Biochemist: How does a small helical binder grip a surface that mixes short hydrophobic side chains with charges and exposed backbone? That is the problem on this nuclear transport factor 2 family protein from Actinomycetes.

The target reads: MTELKPDFHEVLARTEGPTATLDVFRRWHEAVDAQDLAAVRSCMADDIVVEIPFSESGQVEEGKFRSYVGIDAATDFWAVAFTAEGESEGPCNCEITLSADGTTVFLETYGKLTMANGRDYRNRYIMKMITENNMVKHVREYYNPIQSAYAFGRPIAGHITVESLSS

The starting 80-residue binder reads: MTNEETKQDLIARTKALIERLKDDPSEDAQTVKRSGRKMIAVLESGPLTASTLRALSMALDVLEEAGAEGNANLFFQHVA

The predicted pose of the binder on its target:
């Protein structure tokens, strides 16, 4: 039985790939973990797109699922999120994979943080990050929306999974 | 109002919210106060754009409502 331990920096240190890509990837994750809004903003391209395809809304179409387009919207997302989030134990059980051209980084990980509301929020993630010109250009964050719905006290769009015609 | 004036107004509003709830031991009040302290930390983190100040102002509107209604979940359902 293996206890979960934060290992992002250890795994990243042994990951081979373009220095610029891995440096941006490291800086962005460090900024988010520290809840440092200015540092997060400094990593992002002006035209960044952040997408969350597996959000609680149940929307599956591009343009319909939750997204934040442009550096202001992306920054604002993190600013508001930091008001709800508490301490993070950092990413655990990390696996890092790079695309063949070295521009895209995938992080698979388990994350735990204590929400400001006192709930433990545990999730598993696949984070896709595309870099360009030493900046974050595009992010897709995939997580388990059942876990996020619990942590944030949101109704799940579970009525979408019921095929009956009842209303 | 300038961005700095807006930031200071939001900080003052958040501090007032925390003060109004200082003696309320309920879980909802403690949660609202904790998120209020996080709001202040974000507001004090450095220069903020007008866009970010508007987003935080909207979040604070909801946090104030959560405090007034005694229902912290209103805030968490609103935020990311």
């Amino acid at each position: 039985m293996t206890e979960l331990k934060p290992d992002f920096h250890e795994v990243l240190a042994r990951t081979e790939g373009p220095t610029a890509t891995l440096d941006v990837f490291r800086r962005w994750h460090e900024a988010v973990d520290a809840q440092d809004l200015a540092a997060v903003r400094s990593c992002m391209a002006d035209d960044i797109v952040v997408e969350i395809p597996f959000s609680e809304s149940g929307q599956v179409e591009e343009g319909k699922f939750r997204s934040y387009v442009g550096i202001d919207a992306a920054t604002d997302f993190w600013a508001v999120a930091f008001t709800a989030e508490g301490e993070s134990e950092g990413p655990c059980n990390c696996e890092i994979t790079l695309s063949a051209d070295g521009t895209t980084v995938f992080l698979e990980t388990y994350g735990k943080l204590t929400m400001a509301n006192g709930r433990d929020y545990r999730n598993r993630y696949i984070m896709k990050m595309i870099t360009e010109n030493n900046m974050v250009k595009h992010v897709r964050e995939y997580y388990n929306p059942i876990q996020s719905a619990y942590a944030f006290g949101r109704p799940i769009a579970g009525h979408i999974t019921v095929e009956s015609l009842s209303s | 109002m300038t961005n700095e004036e807006t930031k200071q107004d939001l900080i003052a509003r958040t501090k007032a919210l925390i003060e109004r709830l200082k003696d309320d031991p309920s879980e909802d009040a403690q949660t609202v106060k904790r998120s209020g302290r996080k709001m202040i930390a974000v507001l004090e983190s450095g220069p903020l754009t007008a866009s970010t100040l508007r987003a935080l102002s909207m979040a604070l509107d909801v946090l104030e409502e959560a405090g007034a209604e005694g229902n912290a979940n209103l805030f968490f359902q609103h935020v990311a």

Structural biologist: Every structure and outcome here is a computational prediction, with no assay behind it. The binder's second, third and fourth helices meet the target's helical stretch from Asp72 to Ala84 and its patches around Ala116 and Phe152. We compare each candidate with the parent, the best design so far.

Biochemist: If you tried Thr49→Ile in the binder, what would you anticipate?

Structural biologist: A large decline in predicted binding. Binder Thr49, in a loop, only grazes target Arg41, and with isoleucine no reliable pose emerges. That faint contact cannot explain the loss; perhaps the hydroxyl helps start the third helix.

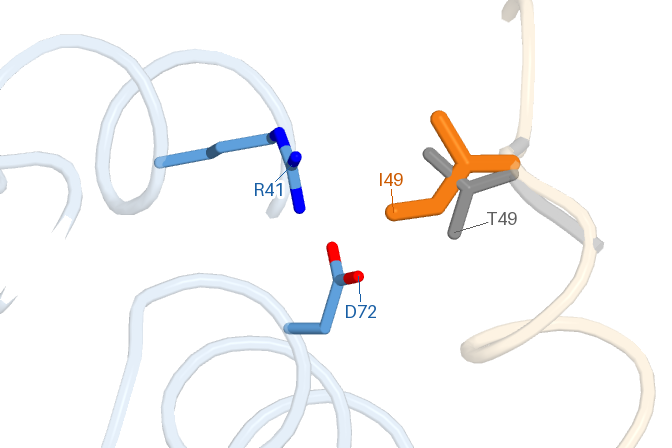
Thr49→Ile overlaid on the parent's pose near Arg41 and Asp72, with the old side chain gray, the new one orange and target residues blue. Only one of the repeated predictions is pictured each time, with dashes for its possible hydrogen bonds; only those that persist from model to model count as bonds in the text.

Biochemist: Would Leu56→Pro with Ala80→Gln give me a better binder?

Structural biologist: No, a much worse one is predicted, with its placement uncertain. In the parent, Leu56 rests against target Ala79 and Val80, while binder Ala80 touches target Ala81 and hydrogen-bonds through its backbone to Arg154. Proline probably disturbs the third helix, though neither replacement is isolated.

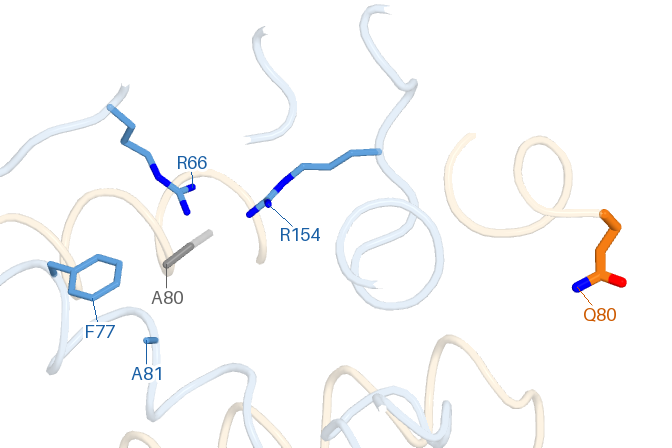
Ala80→Gln overlaid on the parent's pose near target Arg66, Phe77, Ala81 and Arg154.

Biochemist: How does Gln77→Leu look?

Structural biologist: Very poor; modelled binding deteriorates sharply. In the binder's fourth helix, Gln77 hydrogen-bonds to the backbone of target Gly153, lies against Arg154 and bonds to that arginine through its own backbone. Leucine keeps no lasting contact, suggesting that this spot needs the polar amide.

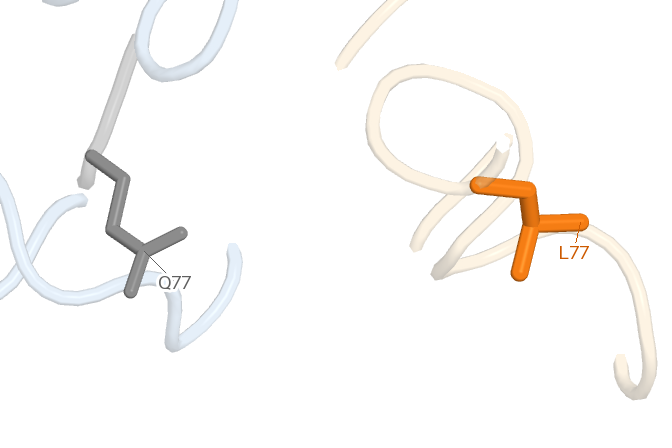
Gln77→Leu, with the parent overlaid on the new pose and no target residue near enough to draw.

Biochemist: What would you anticipate from Ala59→Pro with Phe76→Val?

Structural biologist: A steep predicted decline. Binder Phe76 spans target Ala84, Met115, Ala116, Asn117 and Phe152, whereas valine reaches only the last two. Proline keeps Ala59's contact with target Val80 but may strain the third helix. Either could be responsible.

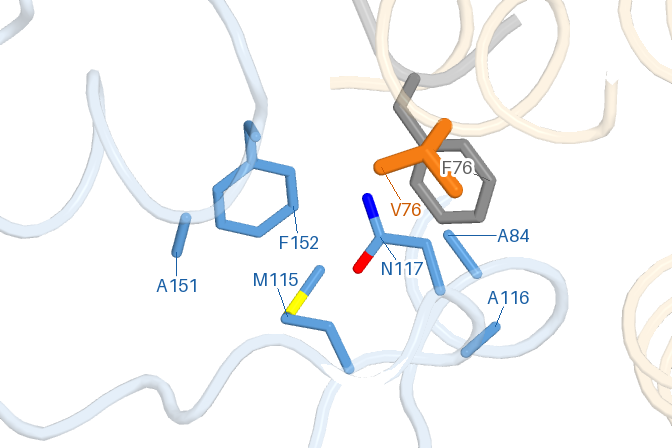
Phe76→Val beside target Ala84, Met115, Ala116, Asn117 and Phe152.

Biochemist: Would ordering Ser35→Asp get me a better binder?

Structural biologist: No, the prediction is far worse. Ser35, in the binder's second helix, hydrogen-bonds to the backbone of target Thr83. The aspartate version finds no convincing pose, plausibly because a larger, charged group sits badly against a backbone carbonyl.

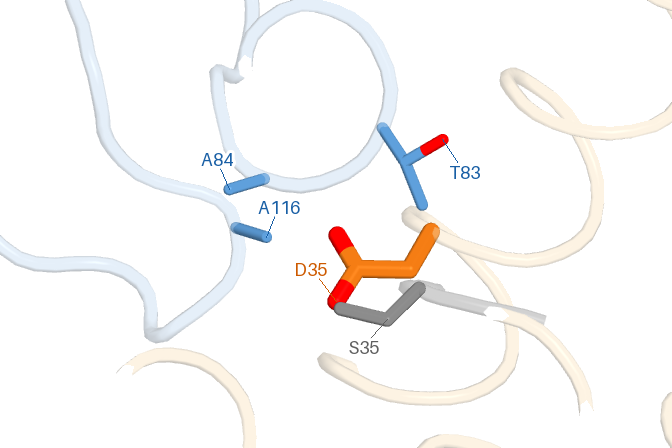
Ser35→Asp near target Thr83, Ala84 and Ala116.

Biochemist: How does Ser35→Ala with Glu69→Lys look?

Structural biologist: Promising: predicted binding improves, and this becomes the parent. Alanine gives up the serine's hydrogen bond and just brushes target Thr83 and Ala116, so being small and uncharged seems to matter more than that bond. Binder position 69 makes no sustained contact either way, and I cannot divide the credit.

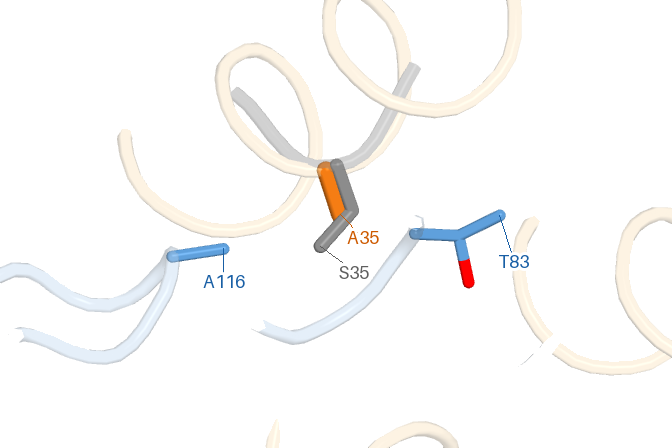
Ser35→Ala beside target Thr83 and Ala116.

Biochemist: And if you tried Asp9→Tyr on that parent?

Structural biologist: I would expect a large decline. Asp9, in the binder's first helix, stays clear of the target. Tyrosine reaches target Leu37, Thr75 and Ala79 and hydrogen-bonds to Asp76, but the pose shifts. Binder Lys38 and Asn73 lose their bonds to the backbone of target Glu85 and Gly153, so the new contacts apparently cost established ones.

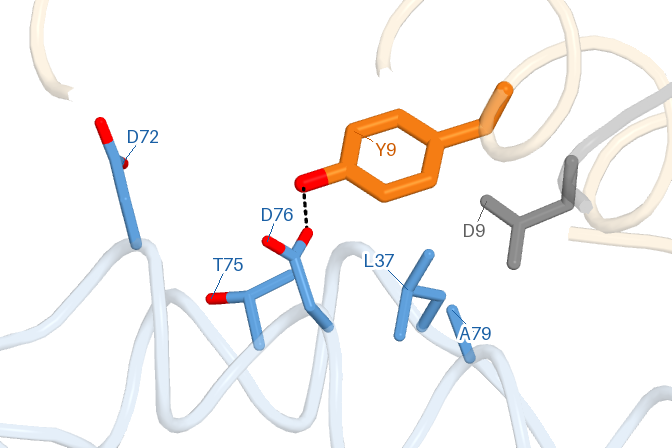
Asp9→Tyr, with the parent overlaid on the new pose, near target Leu37, Thr75, Asp76 and Ala79.

Biochemist: Would Thr49→Tyr with Val79→Met be an upgrade?

Structural biologist: No, a worse binder is predicted. Tyrosine leans more fully on target Arg41. Methionine keeps the valine's contacts with target Val80 and Ala84 and adds Phe152, but loses its backbone hydrogen bond to Arg154. That loss may matter, as may removing the threonine again.

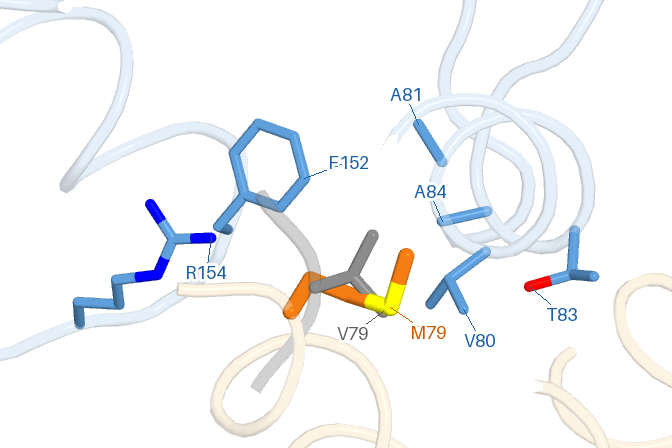
Val79→Met among target Val80, Ala84, Phe152 and Arg154.

Biochemist: How does Leu56→Ser with Phe75→Leu look?

Structural biologist: Very poor, with much weaker predicted binding and no dependable pose. Binder Leu56 covers target Ala79 and Val80, and binder Phe75 covers Thr83 and Ala84. Shrinking both probably strips too much hydrophobic cover from that helix, though their shares are unknown.

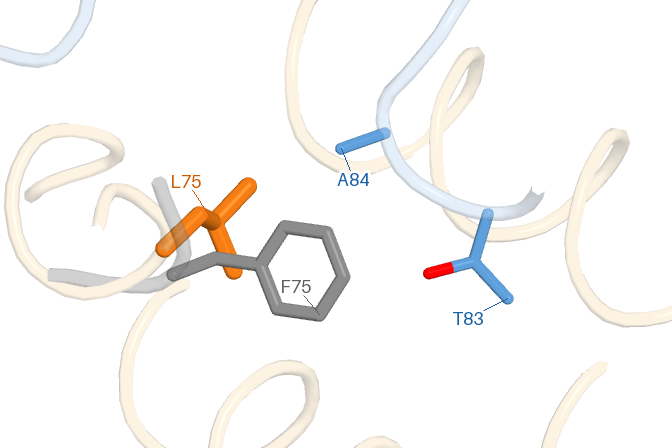
Phe75→Leu overlaid on the parent's pose beside target Thr83 and Ala84.

Biochemist: What would you expect from Ala59→Glu with Val79→Leu?

Structural biologist: A large drop in computed binding. Glutamate still touches target Val80, putting a charge against a hydrocarbon side chain. Leucine keeps target Ala84 and the backbone bond to Arg154, but both it and binder Leu56 lose Val80. Together, the larger side chains may crowd this patch.

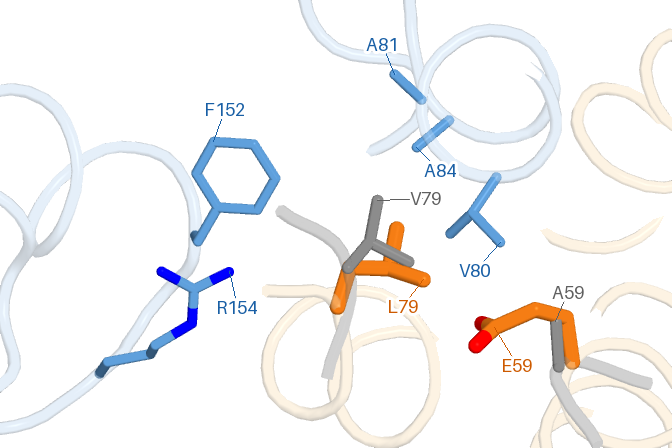
Val79→Leu and Ala59→Glu around target Val80, Ala84, Phe152 and Arg154.

Biochemist: Would ordering Phe76→Met with His78→Tyr give me a better binder?

Structural biologist: Yes, by prediction, and both carry forward. Methionine retains target Ala84, Asn117 and Phe152, and trades this parent's Ala116 contact for Met115. Tyrosine skims target Val80, where histidine made no regular contact. Binder Thr31 picks up Ala116, although binder Val79 loses its bond to Arg154. A long, flexible side chain may suit position 76, but the tyrosine could also contribute.

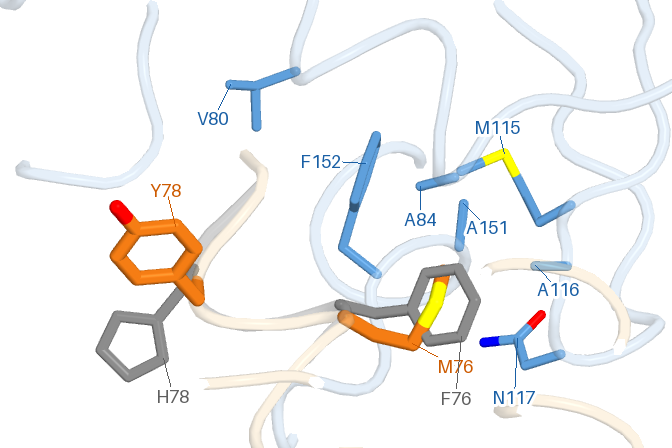
Phe76→Met and His78→Tyr near target Val80, Ala84, Met115, Asn117 and Phe152.

Biochemist: How does Gln77→Ile look?

Structural biologist: Very poor; predicted binding falls steeply. Isoleucine still touches target Gly153, but the hydrogen bond to its backbone and the contacts with Arg154 disappear. As with leucine, a hydrocarbon side chain seems unable to stand in for the amide.

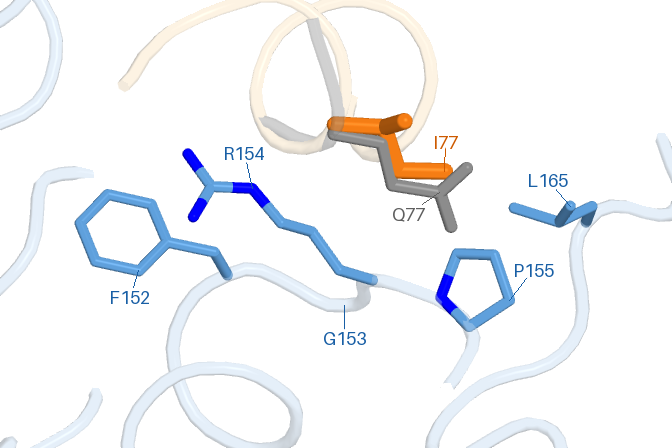
Gln77→Ile near target Phe152, Gly153, Arg154 and Pro155.

Biochemist: If you tried Val79→Lys, what would you anticipate?

Structural biologist: A decline in modelled binding. The binder's valine nestles against target Val80, Ala81 and Ala84. Lysine leaves them and forms a salt bridge with target Glu56, but lies close to Arg66 and Arg154. Repulsion and lost hydrophobic contact probably outweigh the bridge.

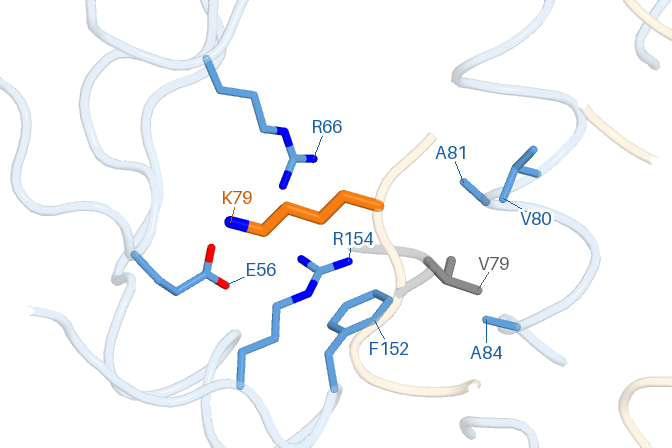
Val79→Lys among target Glu56, Arg66, Val80 and Arg154.

Biochemist: Would Gly67→Ala give me a better binder?

Structural biologist: Yes, a better one is predicted, and it becomes the parent. Neither residue engages the target, so contacts offer no explanation. Alanine favors helices more than glycine does and may steady the binder's third helix.

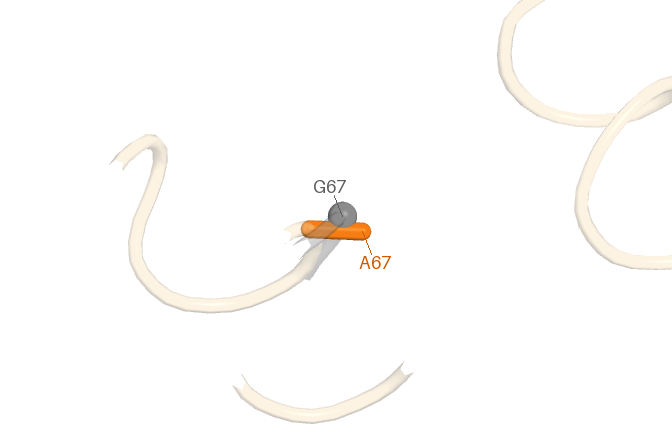
Gly67→Ala, with no target residue near enough to draw.

Biochemist: How does Ala59→Ser with Asn73→Leu look?

Structural biologist: Very poor, with a large predicted loss. Serine makes only glancing contact with target Val80, and binder Leu56 loses that residue too. Leucine touches target Gly153, as the asparagine does. Looser packing around Val80 is a plausible cause, but the pair leaves it unproven.

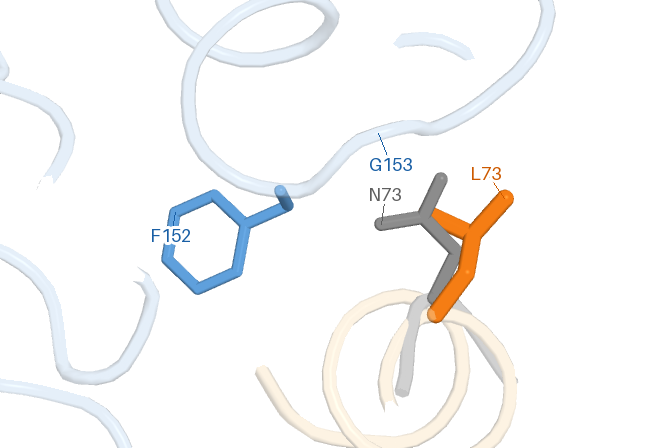
Asn73→Leu beside target Phe152 and Gly153.

Biochemist: Which design comes out best overall?

Structural biologist: The one carrying Ser35→Ala, Gly67→Ala, Glu69→Lys, Phe76→Met and His78→Tyr. Its predicted binding is far better than the starting design's, and its interface is modelled with confidence.

Its sequence is: MTNEETKQDLIARTKALIERLKDDPSEDAQTVKRAGRKMIAVLESGPLTASTLRALSMALDVLEEAAAKGNANLFMQYVA

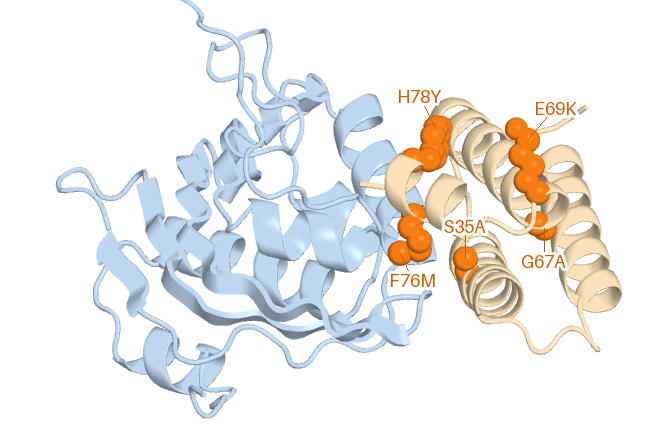
The final complex, with the target pale blue, the binder pale orange and side chains that differ from the start as orange spheres.

Biochemist: So what does this target want from a binder?

Structural biologist: The predictions favor close hydrophobic cover with polar anchors around it. Binder Met39, Val42, Leu56, Ala59, Phe75 and Val79 cover target Ala79, Val80, Thr83 and Ala84. Positions 59 and 79 appear to suit compact nonpolar side chains, and 76 a long hydrophobic one reaching Met115 and Phe152, although most of that evidence comes from paired replacements.

The best-supported anchor is binder Gln77, bonding to target Gly153 and Arg154. Binder Ser51 and Thr52 bond to target Asp76, while binder Arg34 and Lys38 bond to the backbone of Ala116 and Glu85, though none of those four is varied. The predictions also favor a small, uncharged residue at binder position 35, threonine at 49 and alanine at 67. They argue against hydrocarbon at 77, positive charge near the target's arginines, prolines within the third helix, and bulky additions that gain contacts while shifting the pose.